# Designing a nanobody against a Mesonia thioredoxin family protein

The target is a thioredoxin family protein from Mesonia: MRLVDIKQKIDKGQPLLFYFSGKQCSVCHSLKPKIRAAVTENFPKMEFLEIAAEMHPEIAAHFQVFQVPCLLVFLNQKEYIRKGGNVSVHVFINEVKRLYTLYEQMKSD

The starting nanobody, numbered sequentially along its chain: EVQLVESGGGLVQPGGSLRLSCAASGFNFSAYGLYWVRQAPGKGLEWVATIYPETDPTYYVDSVKGRFTISRDNAKKSLYLQMNSLRAEDTAVYYCARLNYFSASSSGNDDLLGYRGQGTLVTVSS

Backbone model:
Amino acid sequence: MRLVDIKQKIDKGQPLLFYFSGKQCSVCHSLKPKIRAAVTENFPKMEFLEIAAEMHPEIAAHFQVFQVPCLLVFLNQKEYIRKGGNVSVHVFINEVKRLYTLYEQMKSD
Amino acid sequence: EVQLVESGGGLVQPGGSLRLSCAASGFNFSAYGLYWVRQAPGKGLEWVATIYPETDPTYYVDSVKGRFTISRDNAKKSLYLQMNSLRAEDTAVYYCARLNYFSASSSGNDDLLGYRGQGTLVTVSS
Repeated sequence: MRLVDIKQKIDKGQPLLFYFSGKQCSVCHSLKPKIRAAVTENFPKMEFLEIAAEMHPEIAAHFQVFQVPCLLVFLNQKEYIRKGGNVSVHVFINEVKRLYTLYEQMKSD
Repeated sequence: EVQLVESGGGLVQPGGSLRLSCAASGFNFSAYGLYWVRQAPGKGLEWVATIYPETDPTYYVDSVKGRFTISRDNAKKSLYLQMNSLRAEDTAVYYCARLNYFSASSSGNDDLLGYRGQGTLVTVSS
């Protein structure tokens, strides 16, 4: 996956979660299934994309991601949430839910 | 605890060469991917080169391919960037960096930019 492909997904405007991970990041591996499950349960229109930062240095550099895990949320082509380090799944999901609800309300107009 | 110290920058004419060094301490050097990034005056960070652990595969931004070589010496815990055929657009502060893996057992004060050193200035001017 190239940076141009990522930019094209953002340009489509649908909800996106980028999950930046690392090969030797144990926190990334334990957090990923929790975040994926919560997204599937709460945000059916949101695409979950894992990006292995070491395998995609051009993408990581473009978004200035040099710490993993790092979660970026895009809605309507814009970055609204950037979380790294010690991520509380419950708090993060509640933040996304507020924005996702607003996104769905605007689309139903 | 993790420390990265860059050196080797300076003033050089176009077409010249410089070798940058990065002395690392405080982590298992051979187990991490390492980067060179740069910041030209008034611009954001640009990725330059990466060396991955194990078999040391290397990757470069297109603008430096064939001119720059990233390498490392695991015994000396040192990362290098050999820069040849330098151009004015290569003028920047160069940083060595390590991808930061957040640990749940450590709250560290690391930011999302990861670990990097203070930088070393490379000026390419005729």

Every structure and binding effect described here is computed rather than measured.

## CDR3 and CDR2 beside target E54 and V68

The first variant makes two replacements in the binder's CDR3 loop, Y101S and D111S, and is predicted to weaken binding. Y101 rests against target Q24, C25, E54 and V68 and hydrogen-bonds to E54, while D111 only grazes target Q67. Losing the large ring is the likelier cost, but the replacements are not separated and the variant has no reliable pose.

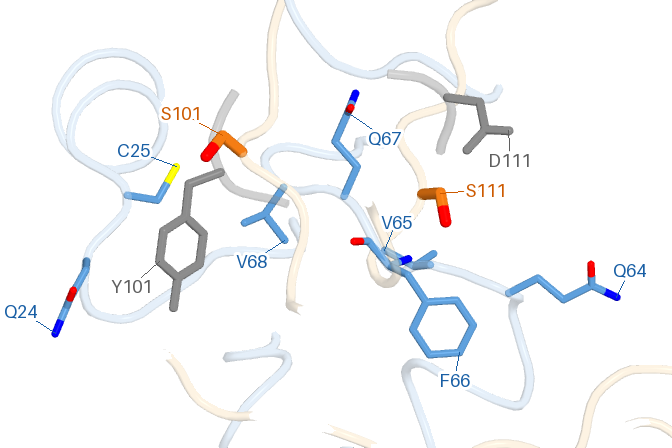
Y101S and D111S laid onto the earlier pose near target Q24, C25 and Q67, with old side chains gray, new ones orange and target residues blue. Throughout, dashed lines are the polar contacts of just the one model drawn; the description keeps to bonds found in a majority of the models.

Y52E in CDR2 with L99I in CDR3 is disfavored by the calculation. Y52 hydrogen-bonds to the backbone of target E54 and M55, and L99 sits among target A53, E54, F66 and V68. An acid beside target E54 or a differently branched side chain could be responsible, but no dependable complex emerges to show which.

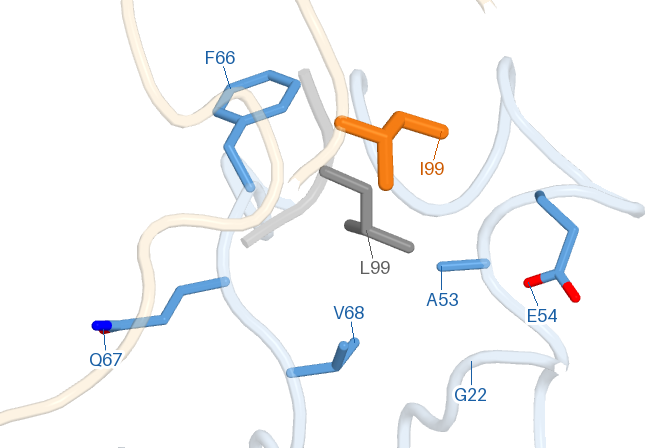
L99I beside target A53, E54, F66 and V68.

L99V alone is predicted to weaken binding greatly, and the binder cannot be placed with confidence. Valine is hydrophobic but shorter than leucine, so the loop, as arranged in the starting design, may depend on leucine's reach toward target A53 and V68.

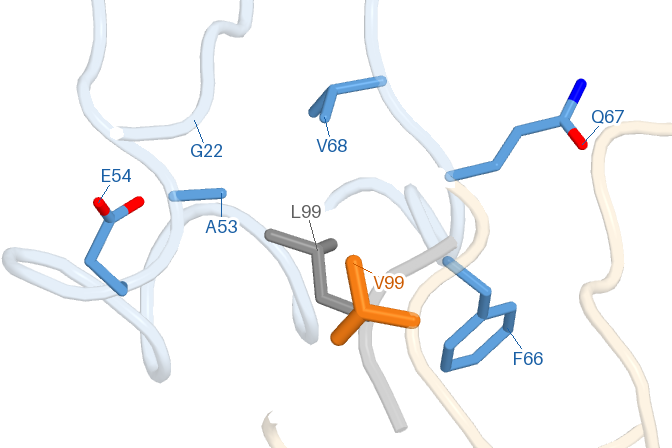
L99V with target A53, E54, F66 and V68.

With Y101P, the calculation strongly disfavors the design and finds no trustworthy pose. Proline removes the ring lying against target Q24, C25 and V68 and the hydrogen bond to target E54. It may also distort the neighboring binder backbone, which pairs with target F66 and V68.

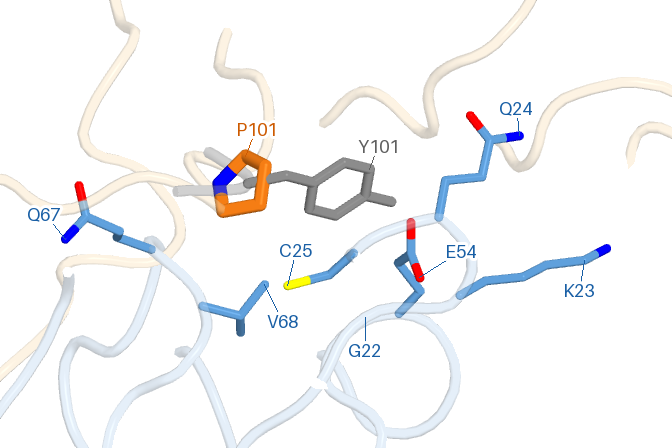
Y101P laid onto the earlier pose near target Q24, C25, E54 and V68.

## The end of CDR3

L112P and L113R together are predicted to strengthen binding, and this variant replaces the start as the best design so far. L112 had backbone hydrogen bonds with target F66 and Q67 and lay against target Q67, R82 and G84, while L113 met target F66. Both new residues touch the target only lightly, though binder F102 gains contact with target Q67. These contacts do not readily explain the gain. Proline may stiffen the loop and arginine may suit an exposed site, but neither can be credited alone.

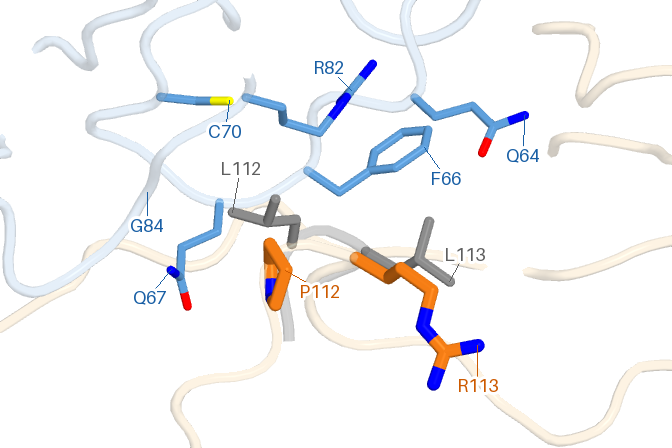
L112P and L113R near target F66, Q67 and R82.

## Across the three loops

Y35K, in CDR1, is strongly disfavored. The tyrosine lies against target P57, a common pairing of aromatic and proline rings. A charged, flexible lysine probably suits this nonpolar spot poorly, although the variant's pose is too uncertain to inspect.

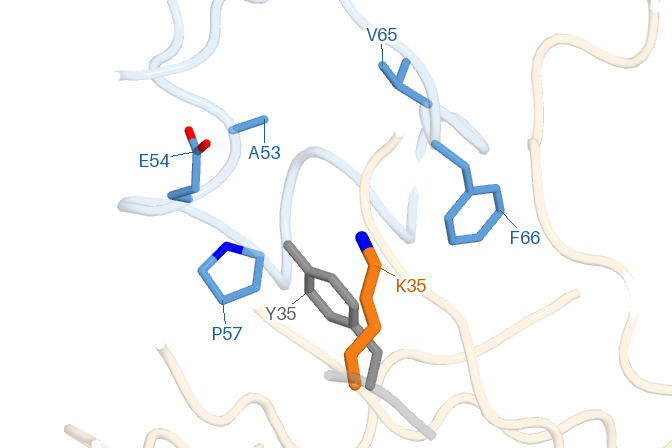
Y35K near target P57 and F66.

N109D, in CDR3, leaves predicted binding about the same and is not kept. Neither the amide nor the acid holds a stable contact with the target in this design, which may explain why the added charge matters little.

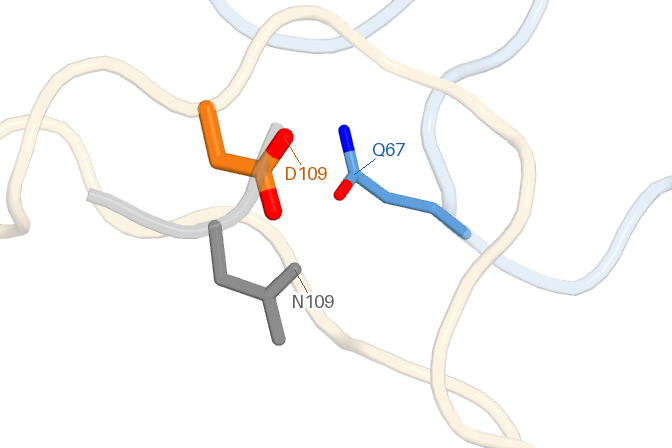
N109D near target Q67, with the old binder laid onto the new pose.

The CDR3 replacement L99H is predicted to weaken binding sharply, leaving no convincing pose. Leucine's contacts with target A53, E54, F66 and V68 are largely nonpolar, and a rigid, polar ring plausibly fits there badly.

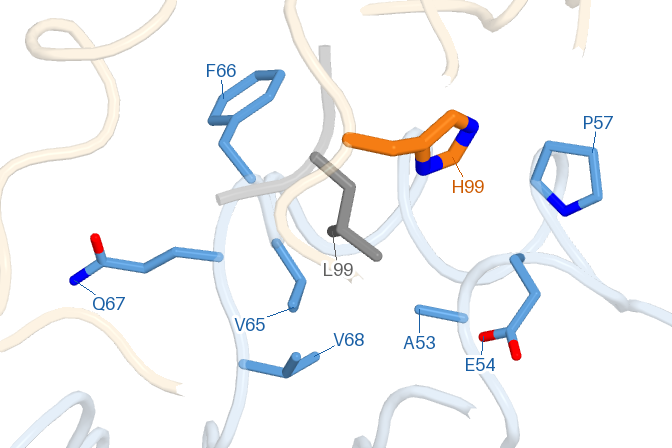
L99H among target A53, E54, F66 and V68.

For Y52M in CDR2, the calculation shows essentially no change, and tyrosine stays. Methionine still leans on target E54 but gives up the hydrogen bond to its backbone, suggesting that this bond contributes little.

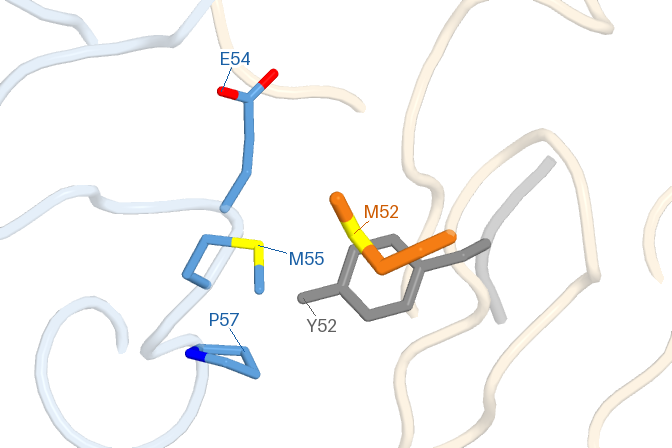
Y52M beside target E54, M55 and P57.

D56N, also in CDR2, is favored by the calculation and joins L112P and L113R in the best design so far. Neither residue makes lasting contact with the target. Elsewhere, binder A97 gains contact with target F66, and F102 with target V68 and P69, while binder W47, T50 and Y101 lose their packing against target A61, P57 and E54, respectively. Removing a negative charge may ease the approach to target E54 and E58, but any such effect is indirect.

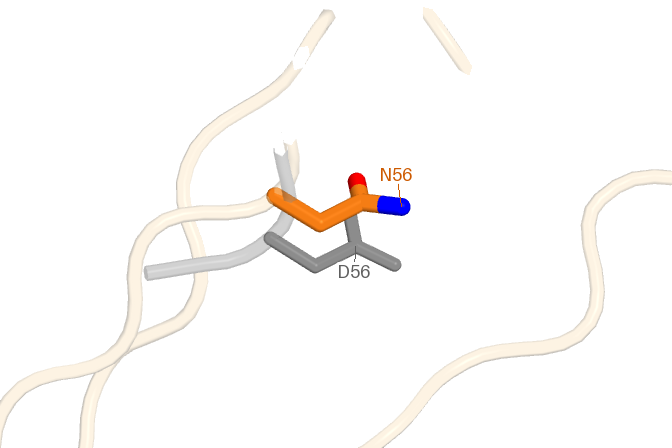
D56N, with no target residue close enough to be drawn.

## CDR3 between target C25 and N86

A104S is predicted to weaken binding. The alanine's backbone hydrogen-bonds to target N86, whereas serine merely brushes target V27. Binder A97 loses target F66, and F102 trades target V68 and P69 for N86, so even an added hydroxyl seems able to reseat the loop.

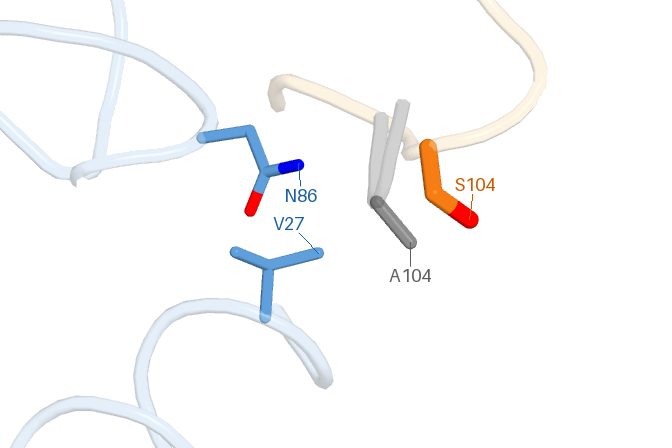
A104S with target V27 and N86.

The calculation disfavors N109G. In the best design so far, N109 now hydrogen-bonds to target K83 and pairs its backbone with target G84. Glycine keeps only the backbone pairing, so the missing amide or the added flexibility may account for the loss.

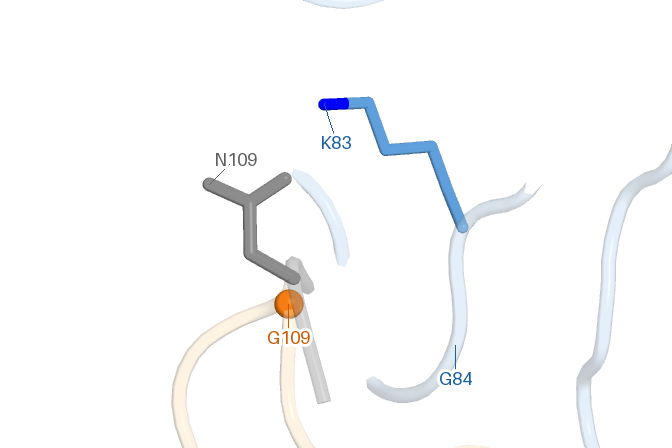
N109G beside target K83 and G84.

With P112I, binding is predicted to weaken. P112 by now forms backbone hydrogen bonds with target F66 and Q67 and nestles against target C70 and R82. Isoleucine keeps the packing and adds target G84, but those bonds disappear, as do the bonds from binder N109 and D110 to target K83 and G84. Backbone placement appears to matter more here than hydrophobic bulk.

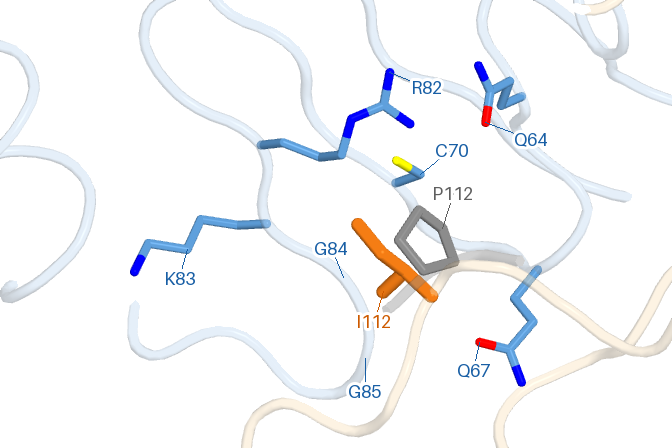
P112I near target Q67, C70, R82 and G84.

Y101I is disfavored. Isoleucine still meets target C25 and V68 but loses target Q24 and the hydrogen bond to target E54. Its neighbor F102 shifts from target V68, P69 and G84 toward V27 and N86. Hydrophobicity alone apparently cannot stand in for tyrosine's reach and hydroxyl.

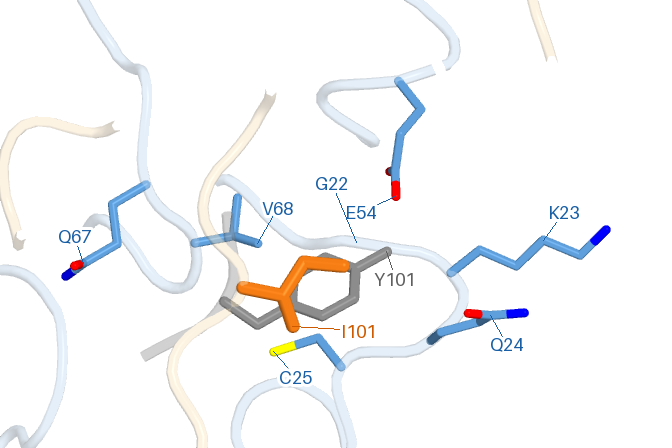
Y101I among target Q24, C25, E54 and V68.

The variant carrying D110F is predicted to bind more weakly. Phenylalanine settles against target Q67 and G84, but the backbone pairing with G84 is lost, and binder F102 leaves target Q67, V68 and P69. The new ring seems to disturb more than it contributes.

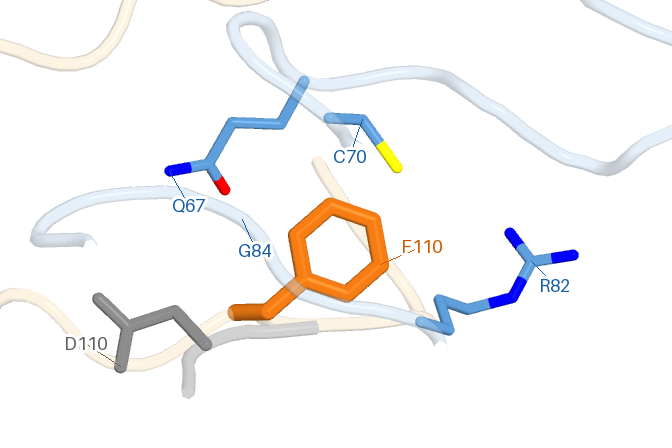
D110F near target Q67, R82 and G84.

Combining N100G with Y101M is disfavored by the calculation. Glycine retains the backbone bonds to target F66 and V68 but loses contact with target Q67. Methionine keeps target Q24 and C25 but loses V68 and the bond to E54. Binder A97, N109 and D110 also lose contacts, and the cost cannot be assigned to either replacement.

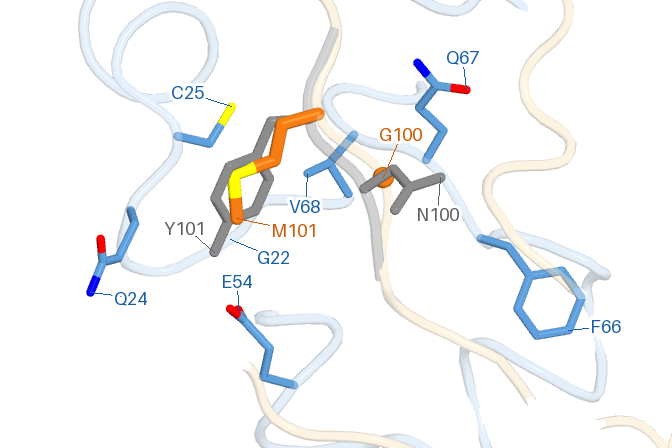
N100G and Y101M near target Q24, C25, Q67 and V68.

S107A is predicted to weaken binding. Serine only skims target N86, and alanine has no persistent contact. However, hydrogen bonds from binder S106, N109 and D110 to target N86, K83 and G84 vanish, so the serine may help hold this stretch in shape.

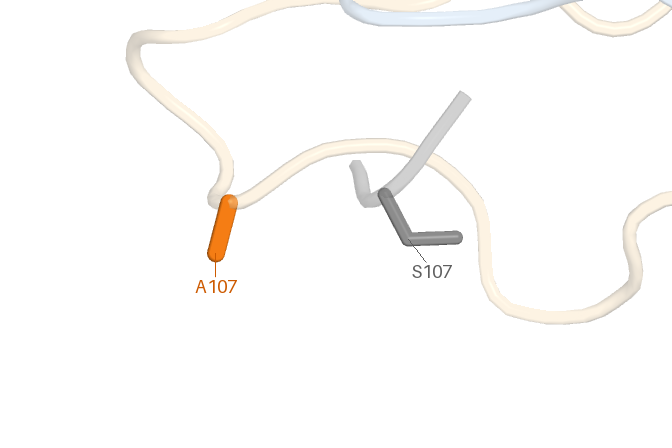
S107A, with the old binder laid onto the new pose and no target residue close enough to be drawn.

## CDR3 around target F66 and R82

L99V, now made alongside D56N, L112P and L113R, is predicted to strengthen binding greatly and is carried forward. Leucine touched target A53, E54, F66 and V68, whereas valine just grazes F66. Binder Y101 leaves target Q24 and settles against A53 and E54, and binder Y35 gains target F66. Y52 loses its bond to target E54, and N100 its contact with target Q67.

The smaller residue appears to make room for Y101 where leucine used to sit. The same replacement is strongly disfavored in the starting design, so its effect depends on one or more of the intervening replacements.

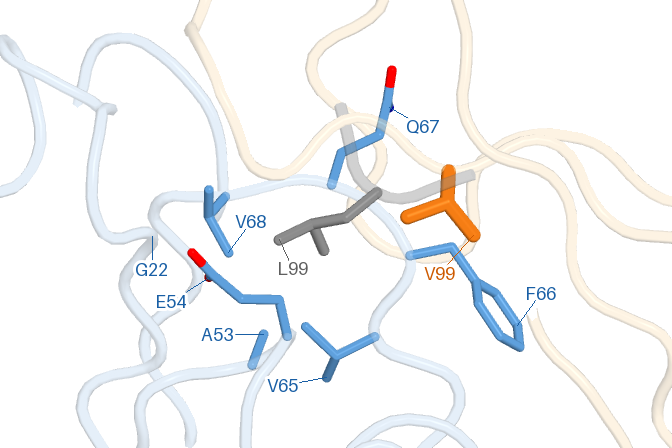
L99V near target A53, E54, V65, F66 and V68.

N109D with P112L is strongly disfavored. N109 has no stable target contact in the best design so far, and aspartate only brushes target R82 and K83. Leucine lies against target R82, K83 and G84 but lacks proline's contact with target C70 and its backbone bonds to F66 and Q67. Binder V37 and R113 also lose target F66 and R82. The resemblance to P112I points toward the loss of proline, though this pair does not isolate it.

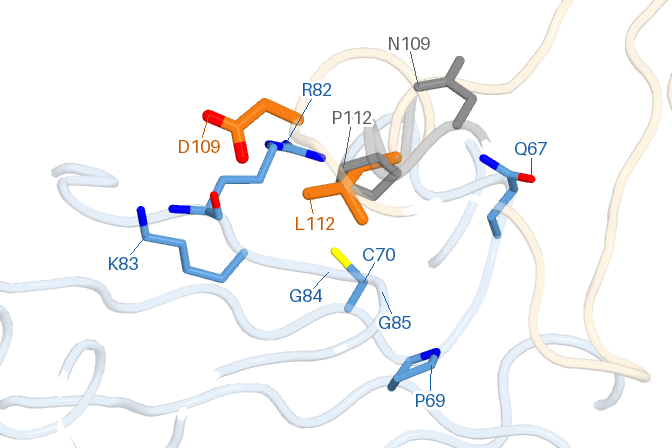
N109D and P112L near target Q67, C70, R82 and K83.

## The whole interface

The best design overall carries D56N, L99V, L112P and L113R, and is predicted to bind far more strongly than the start, in a confidently modelled pose.

Its sequence: EVQLVESGGGLVQPGGSLRLSCAASGFNFSAYGLYWVRQAPGKGLEWVATIYPETNPTYYVDSVKGRFTISRDNAKKSLYLQMNSLRAEDTAVYYCARVNYFSASSSGNDDPRGYRGQGTLVTVSS

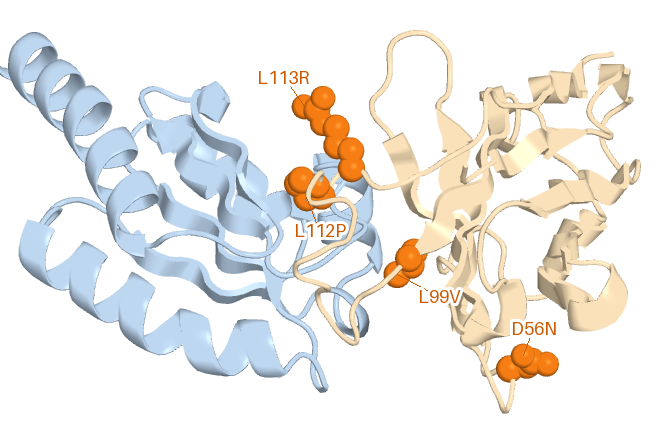
The final complex, with the target pale blue, the binder pale orange and side chains that differ from the start as orange spheres.

The predictions favor a binder that surrounds target F66 with nonpolar and aromatic side chains, here Y35, V37, L45, A97 and Y101, while Y35 and W47 cover target P57. Backbone hydrogen bonds from N100 and P112 fasten CDR3 to target F66, Q67 and V68.

Tyrosine is preferred at binder position 101, where it finally spans target A53, E54 and F66 to V68 and bonds to the backbone of target V65. Position 99 calls for an aliphatic residue sized to its setting: leucine at the start, but valine once N56, P112 and R113 are present. Asparagine is favored over aspartate at 56. Proline and arginine are favored as a pair at 112 and 113, even though R113 lies close to the like charge of target R82.

The calculations argue against lysine at 35, histidine at 99, giving up the ring at 101, and bulky hydrophobic replacements for D110 or P112. They also disfavor A104S, S107A and N109G, small changes that cost hydrogen bonds along target K83 to N86.